Editing a minibinder against a polymer-forming cytoskeletal protein

The target was a polymer-forming cytoskeletal protein from Spirochaetota, possibly a single domain of it.

Target sequence: MNKKERPSFLDKVVTTFGPETNFNGNLNFKTSLKICGTFKGTIKTEGYLEISPEANVEAEIEAGTVKIAGILRGNINKSERAELINSAQMYGNITTKILKIEDGVIFQGECKMVK

Starting binder: DEDEETLEFDFDLSPNPDDDKEPDKIVVTPFVPDPDDDDEYVATLKIYFYGQPPQIIVIYTNAPATVPATQDGNILRLTIKIDPDDKYDDD

Here is the predicted structure of the unmutated complex.
């Protein structure tokens, strides 16, 4: 048995901040988080961050992978992979190694691709 | 052999230059099974500030978990520890 099975499954969102969430703060975590509610502040992770379609996030973000399907106001200051999917709306700048933007996404800002 | 099954959340409870406030009350409802879904567990964190609506975090996991919290000055540290034995099936 190889750790690839567990990391792949674990890289999916395990923990969710539900739509009732409304918080200001600084988040720092290592694995995975899905945000469905309202969050303001900063988010730092080496892992996976997902912003759900119903979410409204105003934050400075560093993530391994960040997947945005909702509203993000702020910057992705460092990531390995950033994906804007579904009807995402992002207002701010992105620094990432890999960028994916689906049809219908609103992105207003600059993207800097890094090594 | 277990990967990191914890999430640490540092919540800055006094973010503004003008603010000297600390929360009046912090209420943590530990993880319990979601009555509508046997595979989900839910916990709630409420942070009350005088004269304001509470800030709320509702946390769902797909495995049994605990949510210990500690406070160091104006930083609330929330740790979500997920039980790896229930998450990974050994078949």
């Amino acid at each position: 048995m190889n750790k690839k099975e567990r990391p792949s499954f674990l890289d999916k969102v395990v923990t969710t901040f539900g739509p009732e969430t409304n918080f200001n703060g600084n988040l720092n975590f290592k694995t995975s988080l899905k945000i469905c509610g309202t969050f303001k502040g900063t988010i730092k992770t080496e892992g996976y961050l997902e912003i759900s379609p119903e979410a409204n996030v105003e934050a400075e973000i560093e993530a391994g992978t960040v997947k945005i399907a909702g509203i993000l106001r702020g910057n992705i200051n460092k990531s390995e992979r950033a994906e804007l999917i579904n009807s995402a709306q992002m207002y701010g700048n992105i620094t990432t190694k890999i960028l994916k933007i689906e049809d219908g996404v609103i992105f207003q800002g600059e993207c800097k691709m890094v090594k | 052999d277990e990967d990191e099954e914890t999430l640490e959340f540092d919540f800055d409870l006094s973010p503004n230059p003008d603010d000297d406030k600390e929360p009046d009350k912090i209420v943590v409802t530990p993880f319990v099974p979601d009555p509508d879904d046997d595979d989900e567990y839910v916990a709630t964190l409420k942070i009350y500030f005088y004269g304001q609506p509470p800030q709320i975090i509702v946390i769902y996991t797909n495995a049994p978990a605990t949510v210990p919290a500690t406070q160091d000055g104006n930083i609330l540290r929330l740790t979500i520890k997920i039980d790896p034995d229930d998450k990974y099936d050994d078949d």

All structures and outcomes here were computed by structure prediction, and none was measured.

The first round made D10A in the binder, and predicted binding held steady. Asp10, in the first strand, had hydrogen-bonded to target Asn26 backbone to backbone, and alanine paired likewise with Asn28. Such pairing probably had little need of the acidic side chain. The starting design was retained.

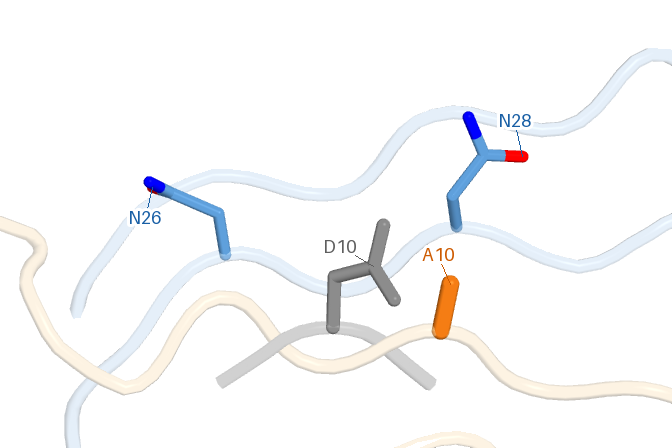
D10A is shown with target Asn26 and Asn28, the old side chain in gray, the new in orange and target residues in blue. Only one of the repeated predictions is pictured each time, with dashes for its possible hydrogen bonds; the text counts only contacts that most of the models share.

With T61V, affinity was expected to increase. Thr61, in the fourth strand, had brushed target Val14 and Thr15, and valine also reached Val13. Next door, binder Asn62 gained hydrogen bonds to the Val14 backbone. Replacing a hydroxyl with a methyl may have suited these valines and extended the strand pairing. The edit was kept.

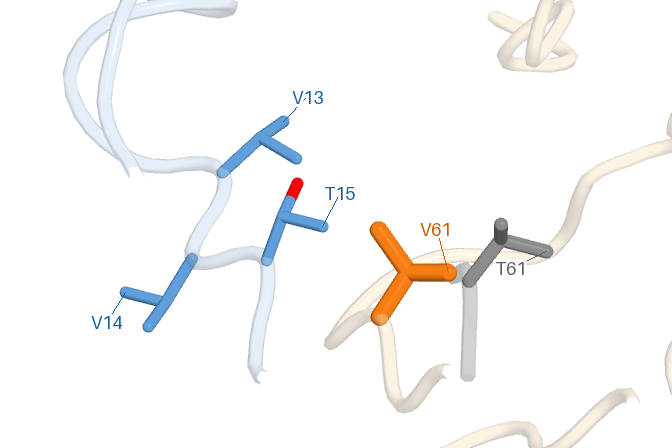
T61V is shown with target Val13, Val14 and Thr15.

N62P rendered the binder more potent in the prediction and was carried forward. The loop asparagine had hydrogen-bonded to the backbone of target Lys12 and Val14, whereas proline only grazed Val13 and Val14. The contacts did not explain the gain, though proline may have stiffened the exit from the strand.

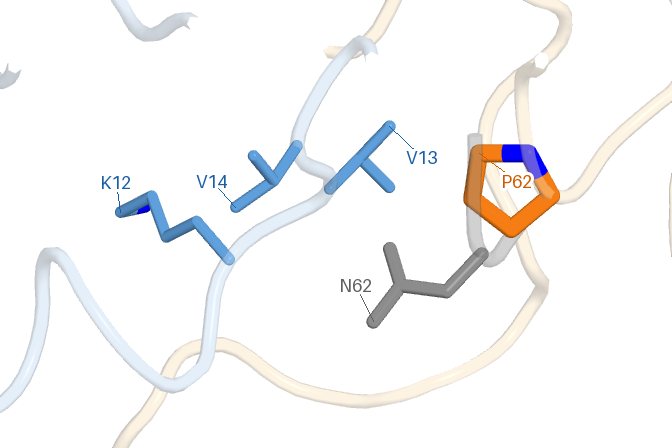
N62P is shown with target Lys12, Val13 and Val14.

Modelled binding after Y60D and P62D was greatly reduced, and both were discarded. Asp60 preserved the backbone pairing with target Thr16 but lost tyrosine's contact with Gly18, while Asp62, like proline, skimmed Val13 and Val14. Losing a ring over the exposed glycine and putting charge beside valines could each have hurt.

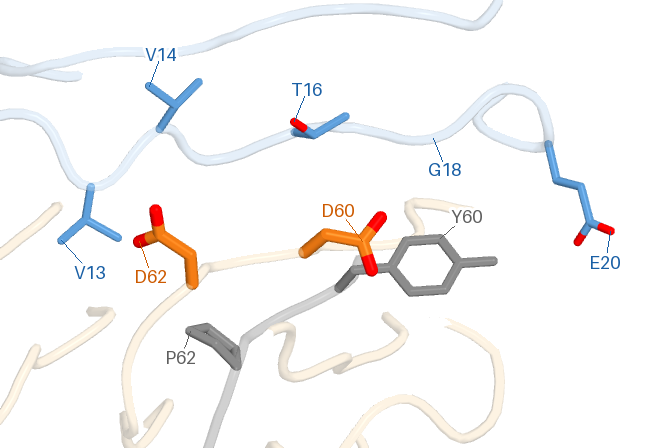
Y60D and P62D are shown with target Val13, Val14, Thr16, Gly18 and Glu20.

For D12E with K87L, the computed verdict was an improvement, and both joined the best design so far. The binder settled differently, with Glu12 pairing to the backbone of target Asn28 where Asp12 had paired with Asn26. In the binder's helix, Leu87 lightly touched target Phe9, a natural partner for a nonpolar side chain, which lysine had not engaged. Neither edit could be credited alone.

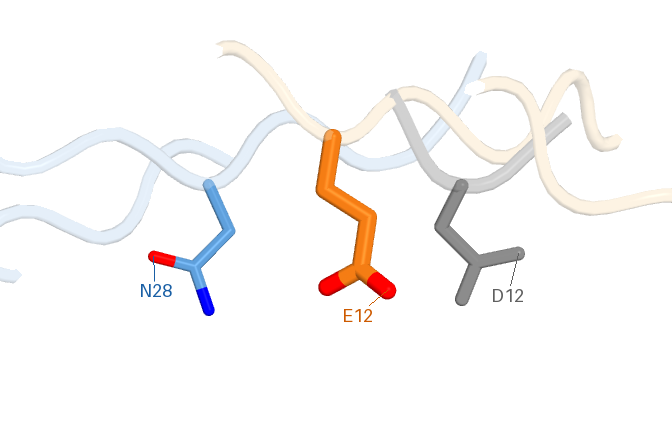
D12E is shown with target Asn28, the old binder laid onto the new pose.

Given D19E, D20P and I75K, affinity was predicted to rise, and all three were kept. None of these positions, two in a loop and one in the sixth strand, held a lasting target contact before or after. Yet the binder moved, bringing its Leu7 against target Val14 and its Phe9 against Thr15 and Leu27. Any benefit was presumably indirect.

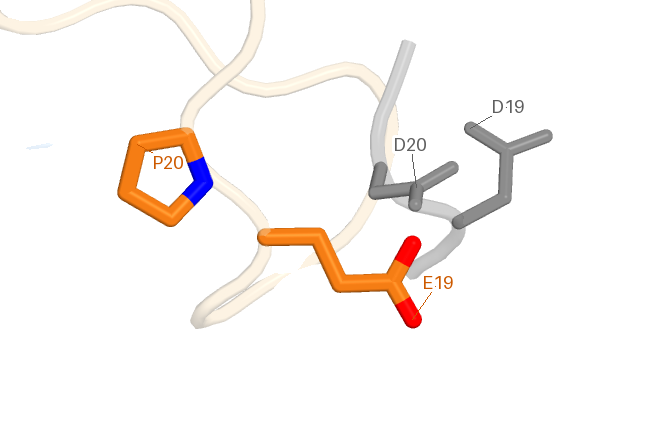
D19E and D20P are shown with the old binder laid onto the new pose and no target residue close enough to draw.

Q52Y left the modelled binder neither more nor less potent, and was not kept. Neither glutamine nor tyrosine engaged the target from this loop, so the ring apparently had nothing to bury against. Binder Ile56 gained a contact with target Thr21, to no evident benefit.

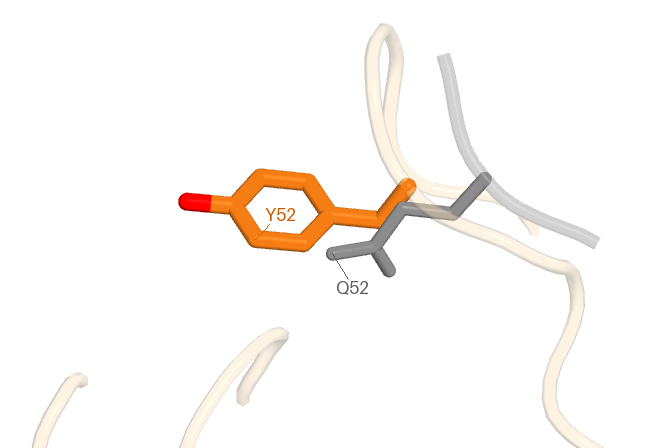
Q52Y is shown with no target residue close enough to draw.

Predicted binding after F9K fell sharply, and the edit was rejected. Binder Phe9, in the first strand, had nestled among target Thr15, Phe17, Leu27, Phe29 and Leu33. Lysine instead hydrogen-bonded to Thr15, Ser32 and the Val13 backbone. The binder repositioned, its Asp10 losing the pairing with target Asn28 and its Phe11 leaving target Phe23. Polar bonds seemed a poor substitute for a ring in this greasy patch.

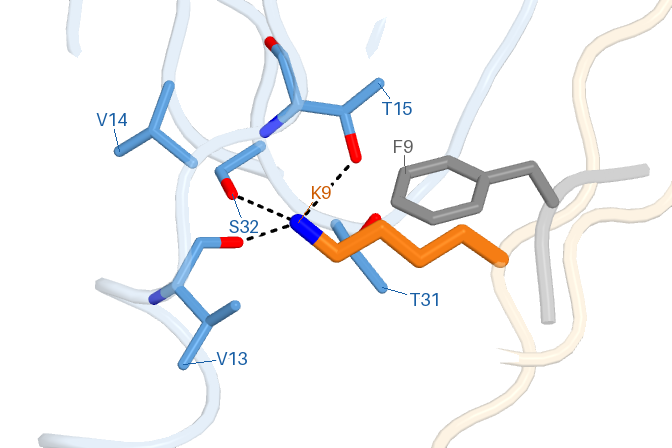
F9K is shown with target Val13, Val14, Thr15, Thr31 and Ser32, the old binder laid onto the new pose.

The computed verdict on D18N, D38P and Q52Y together was little change. All three sat in loops without sustained target contact, before or after, which probably explained the indifference to lost charges and a new ring. The best design so far stood.

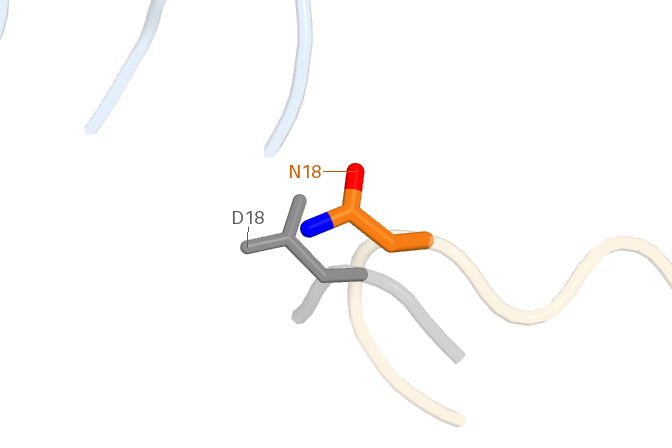
D18N is shown with no target residue close enough to draw.

With D89K, affinity was expected to stay put. Asp89, in the binder's tail, had formed a salt bridge with target Arg6, and lysine found no partner. That bridge, between two probably mobile chain ends, seemed to contribute little. Aspartate was retained.

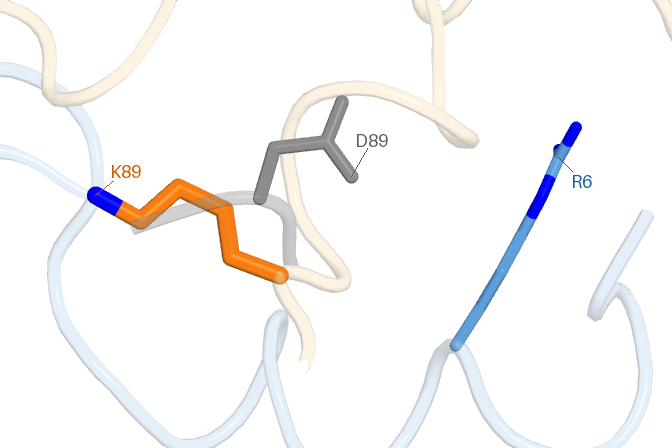
D89K is shown with target Arg6.

V28L, Q52Y and P84L made the binder about equally potent in the prediction, and were set aside. These positions, in the second strand, a loop and the helix, made no persistent target contact with either set of residues, so the extra bulk apparently went unused. Binder Leu7 lost touch with target Val14 without obvious cost.

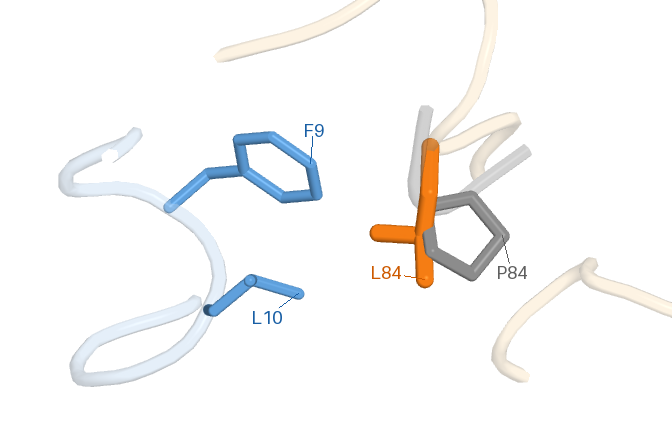
P84L is shown with target Phe9 and Leu10.

Modelled binding after E8Y, F9I and I59S was much weaker, and none was kept. Tyr8 leaned on target Asn28, which glutamate had only grazed. Ile9 still reached target Phe17 and Leu27 but gave up Thr15, Phe29 and Leu33, while Ser59 traded isoleucine's contact with Phe17 for a hydrogen bond to Thr15. The binder shifted, and its first strand lost the pairing with target Asn26 and Asn28. Thinner hydrophobic packing was a plausible cause, though no edit was isolated.

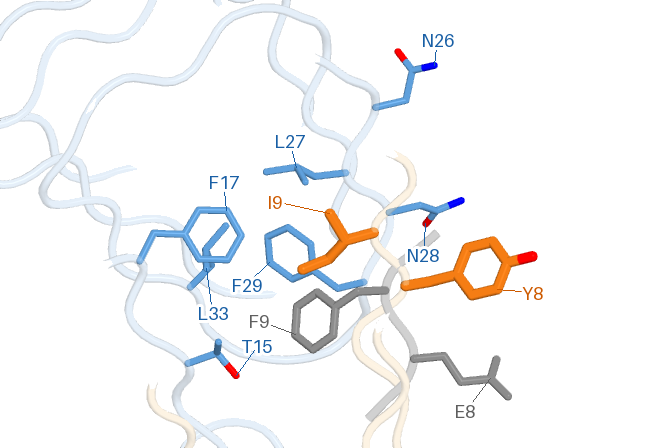
F9I and E8Y are shown with target Thr15, Phe17, Asn26, Leu27, Asn28, Phe29 and Leu33, the old binder laid onto the new pose.

For E12D, K75I and L87K, which restored three starting residues, the predicted verdict was worse binding, so they were dropped. Glu12 had by then settled against target Asn26, and aspartate made the same contacts. Position 75 stayed uninvolved, while Lys87 lost leucine's light touch on target Phe9. Binder Pro15 and Pro17 also let go of target Asn24 and Lys40, respectively. The result supported the earlier edits only as a group.

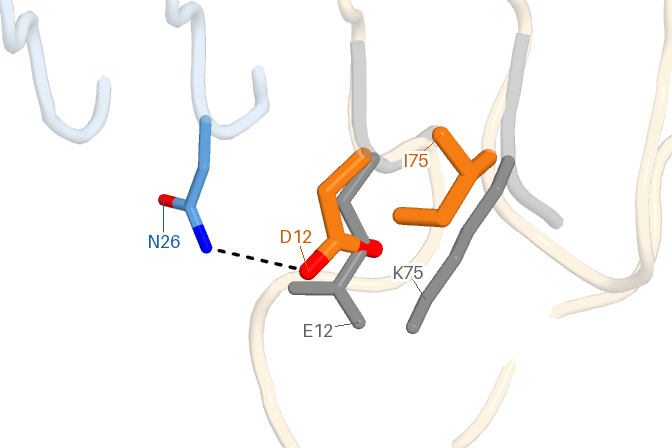
E12D and K75I are shown with target Asn26.

Given E8W, D10E and I59V, affinity was expected to decrease, and the set was discarded. Trp8 rested against target Lys30, which glutamate had only brushed. Glu10 maintained the backbone pairing with target Asn28, and Val59 still met Phe17. The smaller valine may have filled that space less well, but the contacts showed no clear cause.

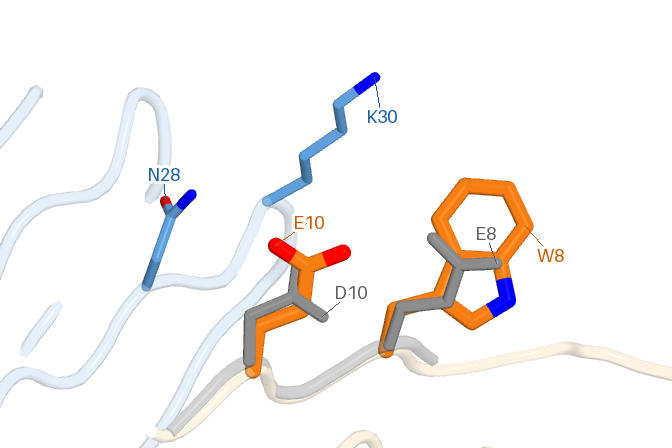
D10E and E8W are shown with target Asn28 and Lys30.

L13Q and Y88W rendered the modelled binder far less potent, and neither was kept. Leu13, in the first strand, had lain against target Phe23, whereas glutamine merely skirted Asn24 and Gly25. The binder's Pro15 and Pro17 again lost their contacts. In the helix, Trp88 grazed target Asp11, where tyrosine had no regular partner. Removing a nonpolar neighbor of Phe23 seemed the likelier cause, although the edits were not separated.

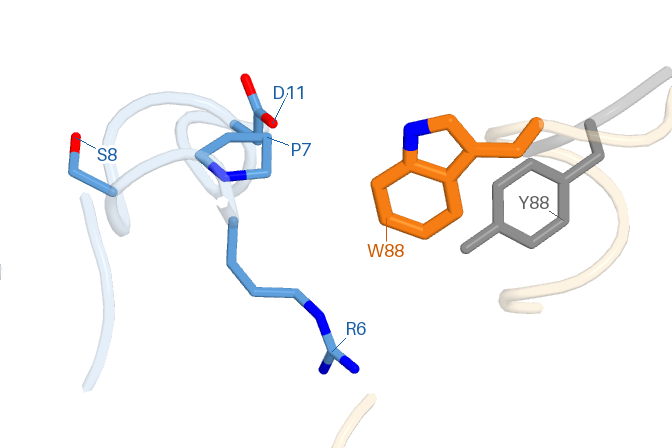
Y88W is shown with target Arg6, Pro7, Ser8 and Asp11.

Predicted binding after P15Y and Q55D was reduced, and both were dropped. Tyr15 reached target Phe23 but lost proline's backbone hydrogen bond to Asn24. In the fourth strand, Asp55 kept glutamine's contact with Phe23 and its bond to the Asn24 backbone, but no longer packed against Asn24. The binder slid, its Phe9 leaving target Thr15 and Leu27, which may have outweighed the new aromatic contact.

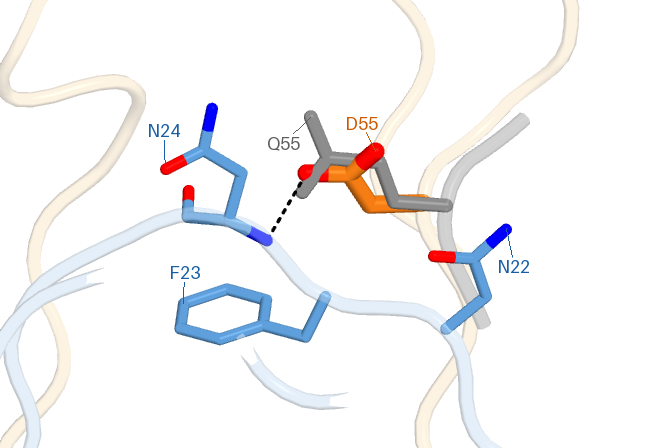
Q55D is shown with target Asn22, Phe23 and Asn24, the old binder laid onto the new pose.

The best design overall came from the sixth round and carried D12E, D19E, D20P, T61V, N62P, I75K and K87L. It was predicted to bind far better than the start, with a confidently modelled interface.

Final binder: DEDEETLEFDFELSPNPDEPKEPDKIVVTPFVPDPDDDDEYVATLKIYFYGQPPQIIVIYVPAPATVPATQDGNKLRLTIKIDPDDLYDDD

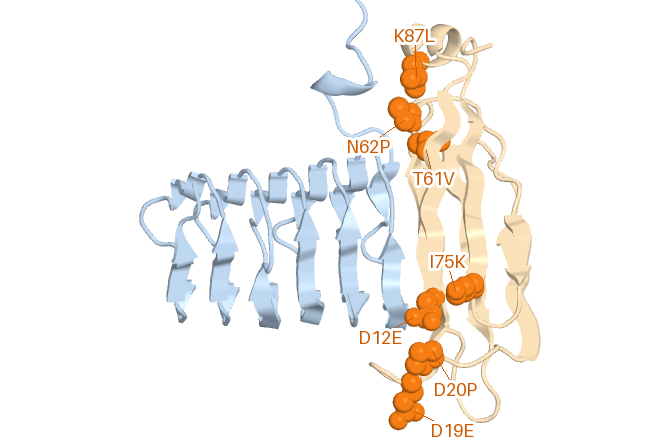
The final complex is shown with the target in pale blue, the binder in pale orange and side chains that differ from the start as orange spheres.

For this target, the predictions favored two binder strands pairing with its backbone and enclosing its hydrophobic face. Binder positions 10 and 12 paired with target Asn28 and Asn26, and positions 56, 58 and 60 with Asn22, Gly18 and Thr16. Between those strands, the clearest preference was for phenylalanine at binder position 9, against target Phe17, Leu27, Phe29 and Leu33. Binder Phe11, Leu13, Ile47, Ile57 and Ile59 completed the nonpolar cover over target Phe17 and Phe23.

At the edges, the predictions favored binder Val61 and Pro62 near target Val13 and Val14, and less certainly Tyr60 over target Gly18, Pro15 and Gln55 beside target Asn24, and Leu87 near target Phe9. They argued against charge at binder position 9 and, from combined edits only, against smaller or polar replacements at 13, 59 and 60. Added bulk away from the interface offered no predicted gain, and the salt bridge to target Arg6 appeared dispensable.